# Minibinder mutations against phage P2 GpU

The target is phage P2 GpU from Oscillospiraceae, possibly a single domain of it.

Target sequence: MYVGIFGDVIFSVGHLRVLTPSNFKGTTGANWAEHEVLGGKARAEYLSPKLREYTFDILLDAALGVNPRKMLNRLTEMSENGEIHYLIIGFAPVSQNKFRVTEISDSWDSVIKHGLLMQCKVSLTIKEYI

Starting minibinder: GPIDLEQIDSMSEEELVKRLAEHGLIILANSPRKYSKKEIESAVRRLLERGLSAEEIMRRFAAFLILRGLEKYGDEGSPEFLRKYSEIRKLLQ

Computed backbone of the complex, before any changes:
Amino acid sequence: MYVGIFGDVIFSVGHLRVLTPSNFKGTTGANWAEHEVLGGKARAEYLSPKLREYTFDILLDAALGVNPRKMLNRLTEMSENGEIHYLIIGFAPVSQNKFRVTEISDSWDSVIKHGLLMQCKVSLTIKEYI
Amino acid sequence: GPIDLEQIDSMSEEELVKRLAEHGLIILANSPRKYSKKEIESAVRRLLERGLSAEEIMRRFAAFLILRGLEKYGDEGSPEFLRKYSEIRKLLQ
């Protein structure tokens, strides 16, 4: 992944890297009903498209110039306030629709260099908003 | 849907300016300062005249946004912040 942007948060830009994303996964598809048929395979009925969903981890690393606590607070604020933004991958929005953070969790590693550096791993789920 | 930037070389200059400005407008949509499409089109046109590629122009829009983010969420005054901030600013020169 070359560029990743959600709102004012940028999680990958090659050598411009400030945040470290990993384990990036996307899902999309459609909702279908399956109706049982006696003695045969079920009949499928198209219902609606699924909302697109992306999950990934972000390492907040003070060695890259970010303040992990400030960045985590911003991500938490986005989630709790229901902010909606474009999700941009590779210099283009992935959808004509905006996205929202539906799940966020964090885990702190006490990586201390000279008593000042901290690392936090944040896991995000971002889902399309229509 | 997403715009395929790999087909940009086959576009007229005016269409290229419009397409890059559309992407720039989306990237900068969450900037504290609101940018008009005309402002972004003018910036794109100037950068193309300087010989920048479409990828370089889009990288500049991203770099601009990263600098605004570092001003909000950076570890201000730390050597790591100053180094990263300076590194990214060089991409805008």

All structures and binding outcomes here are computed, and none is measured.

## Arg59Gln, Ala63Thr, Ile66Leu, Phe81Lys

If these four mutations go ahead, the incumbent, here the starting design, is predicted to remain by far the better binder. Binder Ile66, on helix 4, rests against target Ile10, Val13 and Leu16, while the other three sites only graze the target. Leucine may fit that hydrophobic patch differently, but the candidate has no reliable pose and no mutation can be singled out.

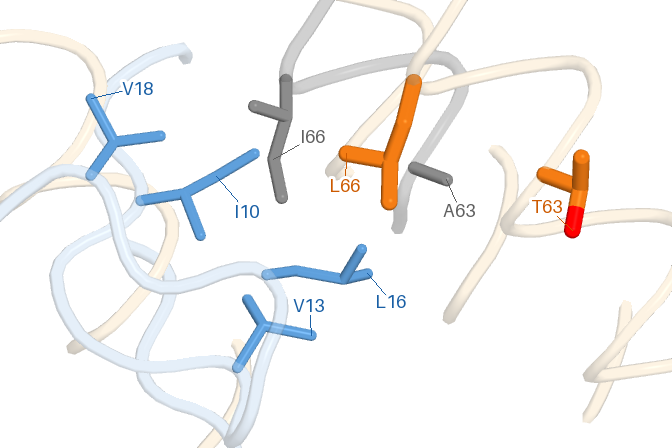
Ile66Leu and Ala63Thr laid onto the incumbent's pose, with old side chains gray, new ones orange, and target Ile10, Val13, Leu16 and Val18 blue. Here and below, any dashes link polar atoms that lie close in one sampled model; the discussion ignores those that don't recur across predictions.

## Arg59Ala, Glu76Met

For Arg59Ala with Glu76Met, predicted affinity is sharply down from the incumbent. Binder Arg59 only brushes target Leu16 and Phe91, and the binder's loop residue Glu76 has no lasting contact. These sparse contacts do not explain why the candidate cannot be placed reliably.

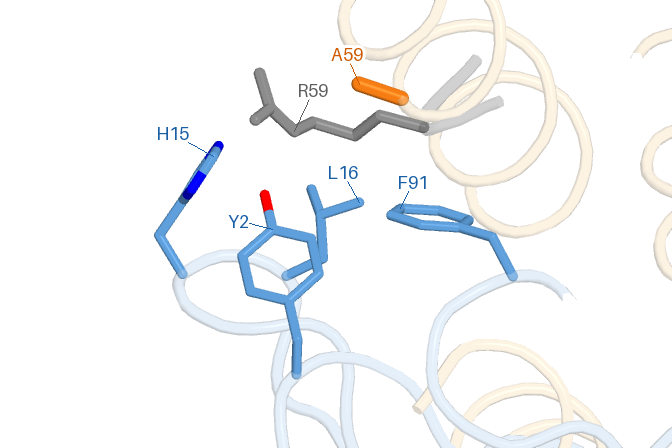
Arg59Ala on the incumbent's pose, with target Tyr2, His15, Leu16 and Phe91.

## Arg59Ser, Glu80Trp

The Arg59Ser, Glu80Trp candidate is predicted to be far looser than the incumbent. Binder Glu80, on helix 5, lies against target Ala63, where a bulky indole may be hard to accommodate. No dependable pose emerges, and shortening binder Arg59 could also contribute.

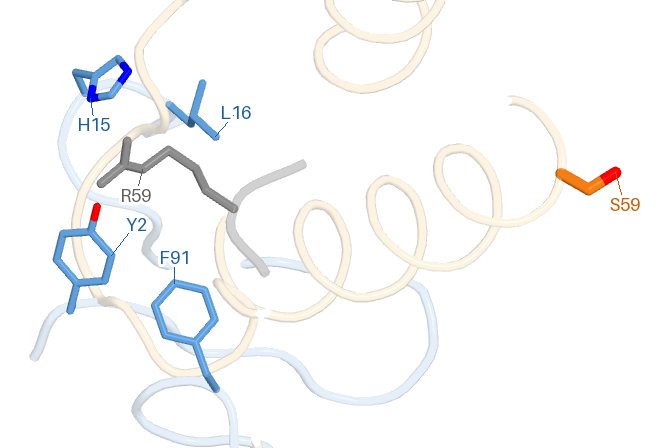
Arg59Ser on the incumbent's pose, with target Tyr2, His15, Leu16 and Phe91.

## Ile66Glu, Glu87Ile

Computed against the incumbent, Ile66Glu with Glu87Ile is strongly negative for binding. A carboxylate replaces the binder side chain that meets target Ile10, Val13 and Leu16, and burying charge among such groups is usually costly. Binder Glu87 only skims target His15, making it the weaker suspect, though the new arrangement is uncertain.

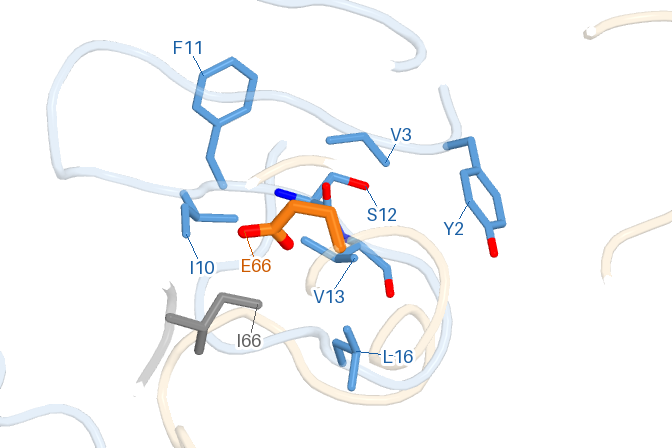
Ile66Glu on the incumbent's pose, with target residues including Ile10, Val13 and Leu16.

## Ile66His, Glu76Asp

Ile66His with Glu76Asp yields a binder expected to grip the target far less firmly than the incumbent. Aspartate keeps the charge at a binder site with no steady contact, so suspicion falls on the polar histidine ring facing target Ile10, Val13 and Leu16. There is no trustworthy pose to confirm this.

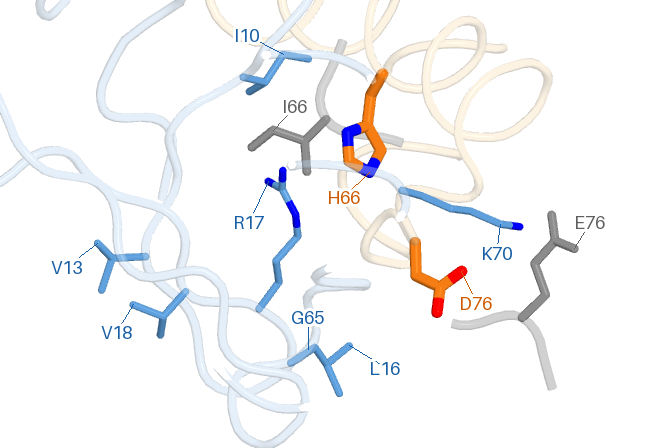
Ile66His and Glu76Asp, with target residues including Ile10, Val13, Leu16 and Lys70.

## Leu65Gln, Gly74Gln

If Leu65Gln and Gly74Gln go in, the incumbent is predicted to be much the better binder. Binder Leu65 makes a nonpolar contact with target Ile10, and binder Gly74 sits in a loop skirting target Gly65 to Asn67 and Lys70. Glutamine may be too polar for the first site and too large for the second, but the candidate's contacts are unresolved.

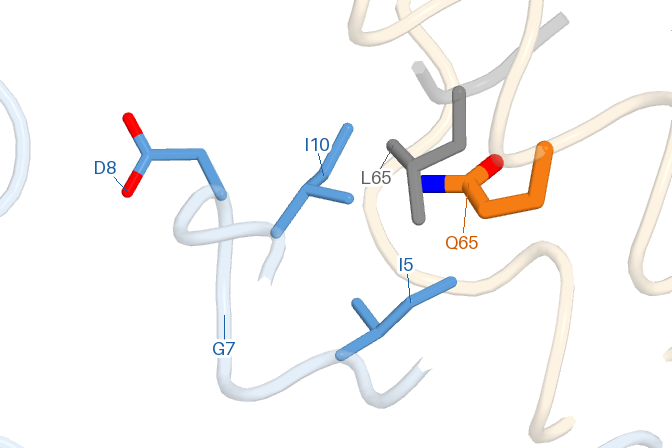
Leu65Gln, with target Ile5, Gly7, Asp8 and Ile10.

## Arg59Gln, Ala62Thr, Glu80Ala, Lys84Gln

Predicted affinity is up with these four mutations, and the candidate becomes the incumbent. Binder Gln59 and Thr62 both lie against target Phe91, whereas their predecessors only grazed the target. Binder Ala80 keeps the contact with target Ala63. Binder Gln84 gives up lysine's hydrogen bond to the target Arg17 backbone and its contact with Val18, and now brushes target Ala63 and Leu64.

The pose shifts. On helix 2, binder His23 and Ile27 reach target Pro93, and binder Ile26 trades target Ile88 for Gln96. Binder Leu65 leaves target Ile10, and binder Asp75 leaves target Asn67. Better seating around target Phe91 and Pro93 plausibly outweighs the losses. Gln59 also appeared in the first candidate, so it is tolerated at least in this combination.

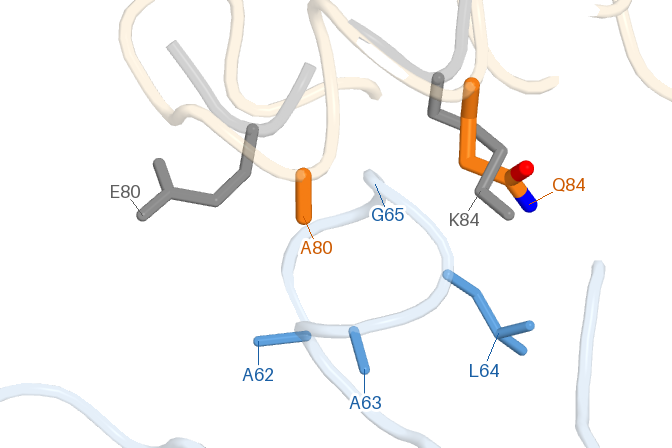
Lys84Gln and Glu80Ala, with the old binder laid onto the new pose beside target Ala62, Ala63, Leu64 and Gly65.

## Leu70Met, Gln84His

Leu70Met with Gln84His is modelled as far looser than the new incumbent. Binder Leu70 sits against target Gly65, while binder Gln84 is peripheral. Flexible methionine may cover that stretch of backbone less well, although without a credible pose the histidine cannot be cleared.

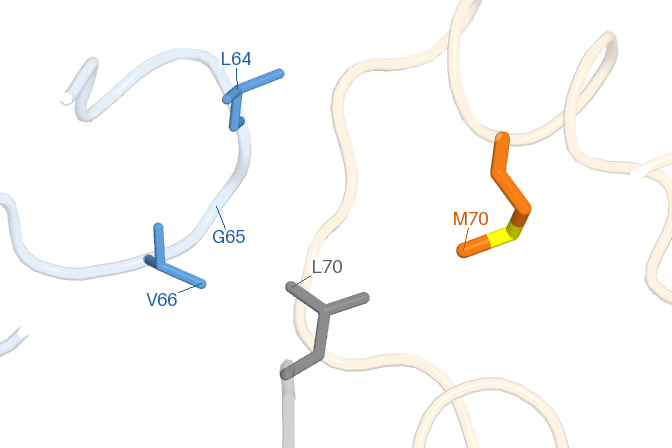
Leu70Met on the incumbent's pose, with target Leu64, Gly65 and Val66.

## Asn30His, Leu65Tyr, Leu70Phe, Gly74Ala

Against the incumbent, this set computes as strongly negative for binding. Binder Asn30 touches target Gly7 and Tyr86 and hydrogen-bonds to the latter's backbone. Binder Leu65 and Leu70 meet target Ile5 and Gly65 respectively, with binder Gly74 at the margin. Every replacement is larger, so crowding could be why no convincing complex forms.

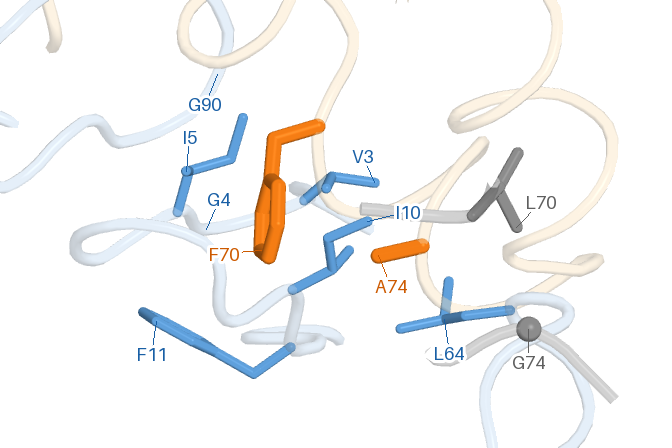
Leu70Phe and Gly74Ala on the incumbent's pose, with target residues including Ile5, Ile10 and Leu64.

## Asn30Ser, Gln84Val

Asn30Ser with Gln84Val gives a much weaker predicted grip than the incumbent's. Serine may be too short to reproduce asparagine's contacts with target Gly7 and Tyr86, and β-branched valine may unsettle binder helix 5. The placement is too uncertain to test either idea.

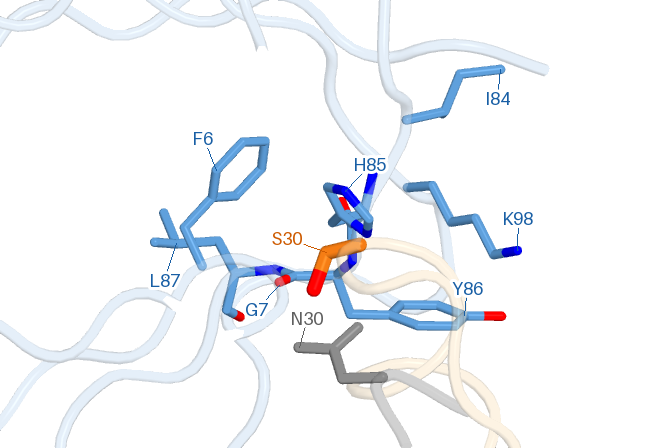
Asn30Ser on the incumbent's pose, with target residues including Gly7, His85 and Tyr86.

## Pro2Trp, Tyr73Val

If Pro2Trp and Tyr73Val are made, the incumbent is expected to stay far ahead as a binder. Binder Tyr73 hydrogen-bonds to target Asp8 and Arg74, lies against them and Met71, and pairs its backbone with target Asn67. Valine has neither ring nor hydroxyl, which may explain the lack of a settled pose. Binder Pro2 only grazes target Pro93, though tryptophan there could also interfere.

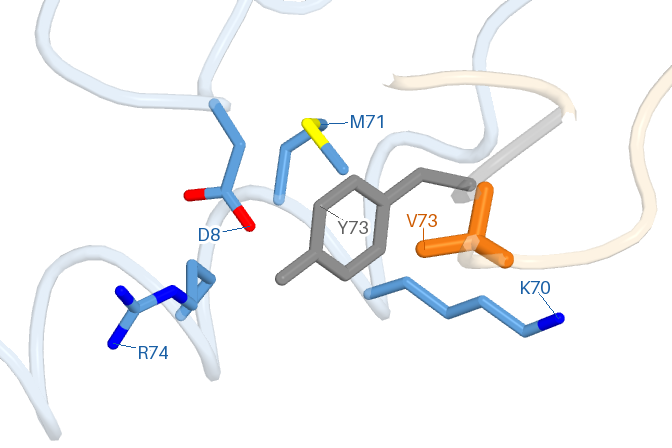
Tyr73Val, with target Asp8, Lys70, Met71 and Arg74.

## Gly69Ile, Leu91Ile

With Gly69Ile and Leu91Ile, predicted affinity is up on the incumbent, and both carry forward. Binder Gly69 hardly reached the target, whereas Ile69 extends from helix 4 onto target Ile5, Asp8 and Ile10. Binder residue 91 has no steady contact before or after, so filling this largely hydrophobic gap is the likelier cause. The gain comes despite binder Asn30 losing its hydrogen bond to target Tyr86.

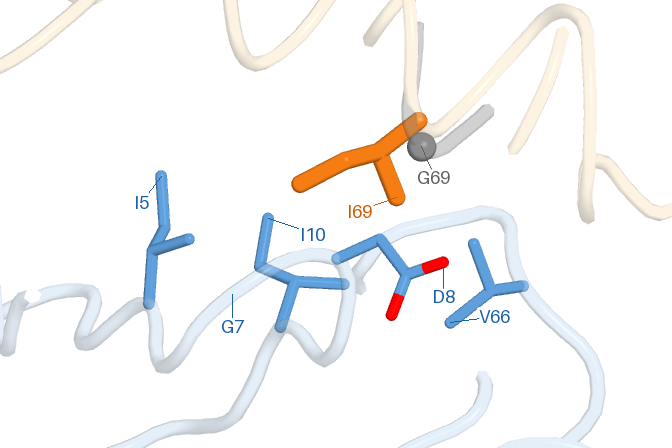
Gly69Ile, with target Ile5, Gly7, Asp8, Ile10 and Val66.

## Gly1Ser, Met58Leu, Thr62Ala, Ile69Gly

This candidate is predicted to bind far more loosely than the incumbent. It removes the new Ile69 side chain and alters binder Met58 and Thr62, which both lean on target Phe91, the threonine also hydrogen-bonding to its backbone. Binder Gly1 has no stable contact. Weakening both patches may explain the unreliable pose, but the starting design had Ala62 and Gly69, so Met58Leu or the changed context may matter too.

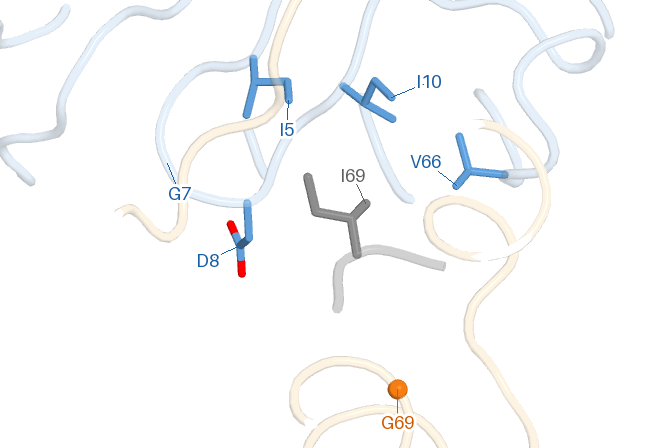
Ile69Gly on the incumbent's pose, with target Ile5, Gly7, Asp8, Ile10 and Val66.

## His23Asn, Glu76Pro

Computed against the incumbent, His23Asn with Glu76Pro is negative for binding. Binder His23 hydrogen-bonds to the target Phe91 backbone and touches Pro93, while the smaller asparagine only rests against Phe91. Binder Gln59 and Thr62 gain target Met1, and Thr62 also reaches target Val3, apparently without compensating. Binder Pro76 makes no steady contact but could alter its loop.

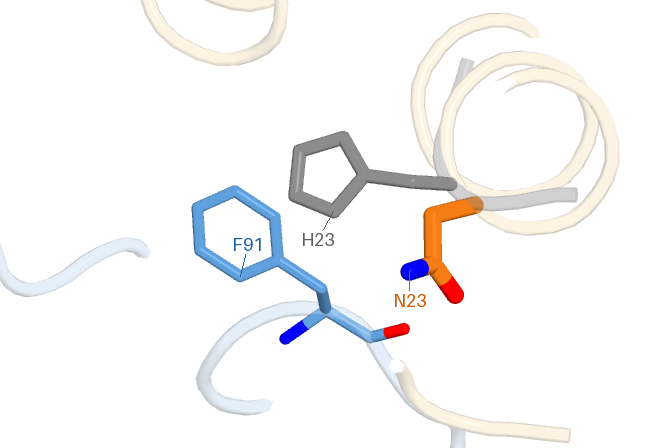
His23Asn, with the old binder laid onto the new pose beside target Phe91.

## Leu5Phe, Lys38Glu

Leu5Phe with Lys38Glu yields a binder predicted to grip more firmly than the incumbent, which it replaces. Binder Leu5 grazed target Phe91, but neither new side chain touches the target consistently. Binder Met58 gains a contact with target Ala92, so the benefit may be indirect; the mutated sites themselves do not explain it.

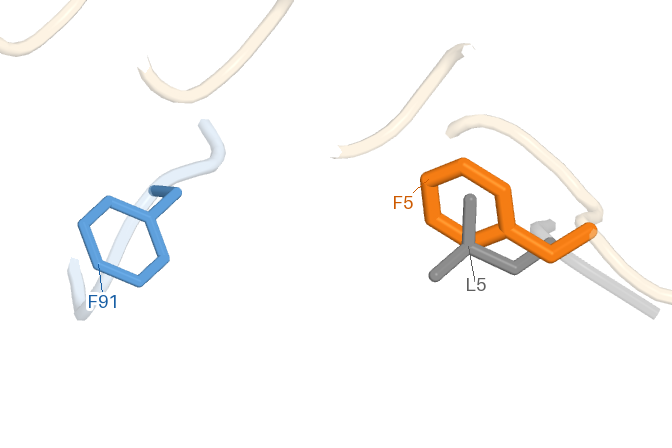
Leu5Phe, with target Phe91.

## Ile26Thr, Gln59Arg, Thr62Ala, Ile66Ser

If these four mutations go ahead, the incumbent is predicted to remain the better binder. Binder Thr26 keeps target Tyr86 and Pro93 but loses Gln96, and binder Ser66 scarcely reaches target Ile5 and Ile10, which isoleucine covered. Binder Arg59 and Ala62 still meet target Phe91.

Lost hydrophobic surface probably outweighs the additions: binder Glu55 on target Phe91, binder Tyr73 on target Val66, and a hydrogen bond from binder Gln84 to the target Ala63 backbone.

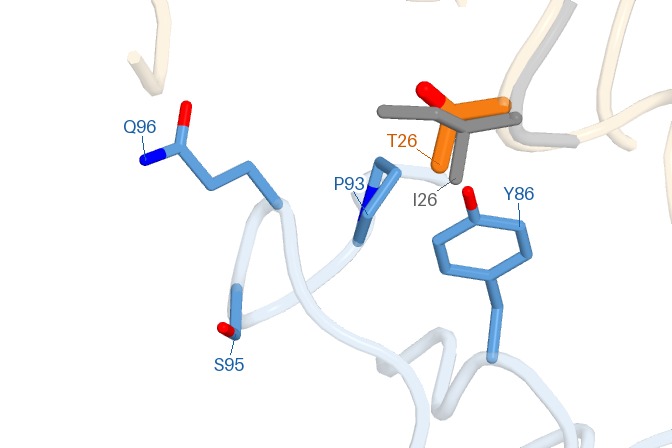
Ile26Thr, with target Tyr86, Pro93, Ser95 and Gln96.

## Leu16Arg, Pro79Glu

Predicted affinity is up for Leu16Arg with Pro79Glu, making this the incumbent. Neither binder position contacts the target steadily, before or after. Binder Ile3 gains target Ala92 and binder Glu55 gains target Phe91, while binder Ile27 and Met58 lose target Ile88 and Ala92 respectively. A small adjustment of the helices is possible, but the contacts give no clear cause.

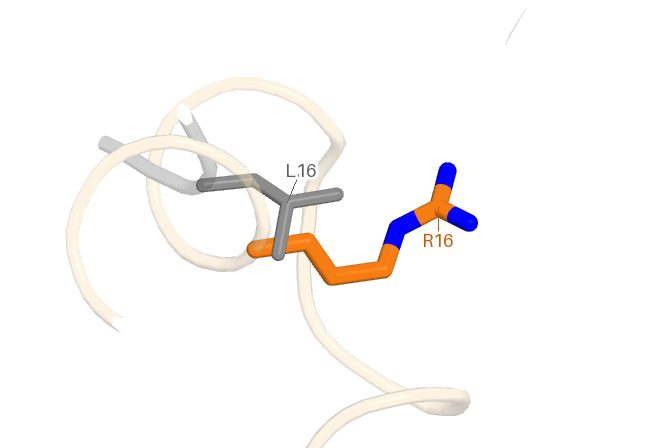
Leu16Arg, with no target residue close enough to draw.

## Ser42Asn, Lys90Arg

The Ser42Asn, Lys90Arg candidate is modelled as far looser than the incumbent. Both sites stay off the interface, yet binder Ile69, Tyr73 and Ala80 lose their packing against target Ile5, Arg74 and Ala63 respectively. Binder Ile27 gains target Ile88, and binder Leu70 gains target Ile10. The losses may account for the drop, but how these mild substitutions produce them is unclear.

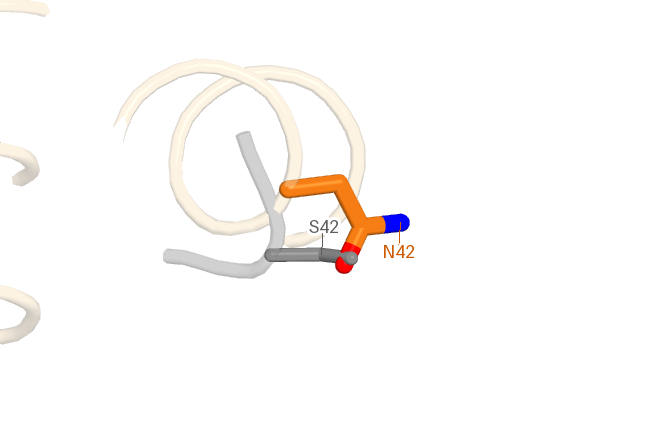
Ser42Asn, with no target residue near enough to show.

## Gly1Asp, Pro2Trp, Ile27Tyr, Ala29Met

These four mutations yield a binder expected to hold the target far less firmly than the incumbent. Binder Ile27 sits against target Pro93 and binder Ala29 against target Tyr86, while the binder's first two residues have no lasting contact. Tyrosine and methionine may overfill this surface, though no reliable pose is available to show it.

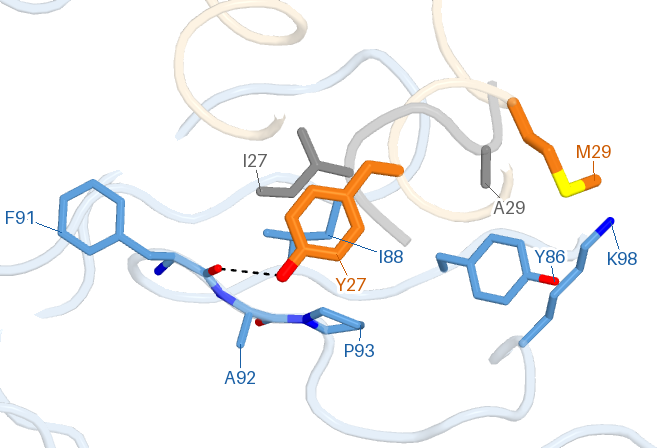
Ile27Tyr and Ala29Met, with target residues including Tyr86, Ile88 and Pro93.

## The resulting design

The best design is the incumbent established by Leu16Arg and Pro79Glu. It also carries Leu5Phe, Lys38Glu, Arg59Gln, Ala62Thr, Gly69Ile, Glu80Ala, Lys84Gln and Leu91Ile. It is predicted to bind far better than the starting design, with a confidently modelled interface.

Final sequence: GPIDFEQIDSMSEEERVKRLAEHGLIILANSPRKYSKEEIESAVRRLLERGLSAEEIMQRFTAFLILRILEKYGDEGSEAFLRQYSEIRKILQ

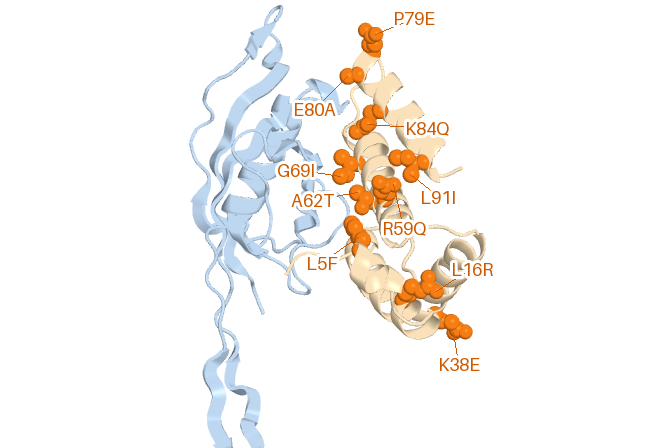
The final complex, with the target pale blue, the binder pale orange and side chains that differ from the start as orange spheres.

## What this target wants from a binder

The predictions favor an aliphatic face on binder helix 4, with Leu65, Ile66 and Ile69 covering the patch around target Ile5 and Ile10, and binder Leu70 against target Gly65. Alongside, target Asp8 takes a salt bridge from binder Lys72 and a hydrogen bond from binder Tyr73, which also lies against target Met71 and Arg74. Binder Asp75 pairs its backbone with target Gly65.

Target Phe91 is surrounded by binder Glu55, Met58, Gln59 and Thr62, so polar side chains can serve there, presumably through their carbon segments. On binder helix 2, the predictions favor His23, Ile26 and Ile27 against target Pro93, followed by a small binder Ala29 at target Tyr86.

They disfavor candidates with polar or charged residues at binder positions 65 and 66, extra bulk at 27, 29, 65, 70 or 74, or smaller side chains at 23, 26, 69 or 73. Every candidate combines mutations, so these single-position preferences remain inferences. Changes away from the interface move predicted binding in both directions and should not be assumed neutral.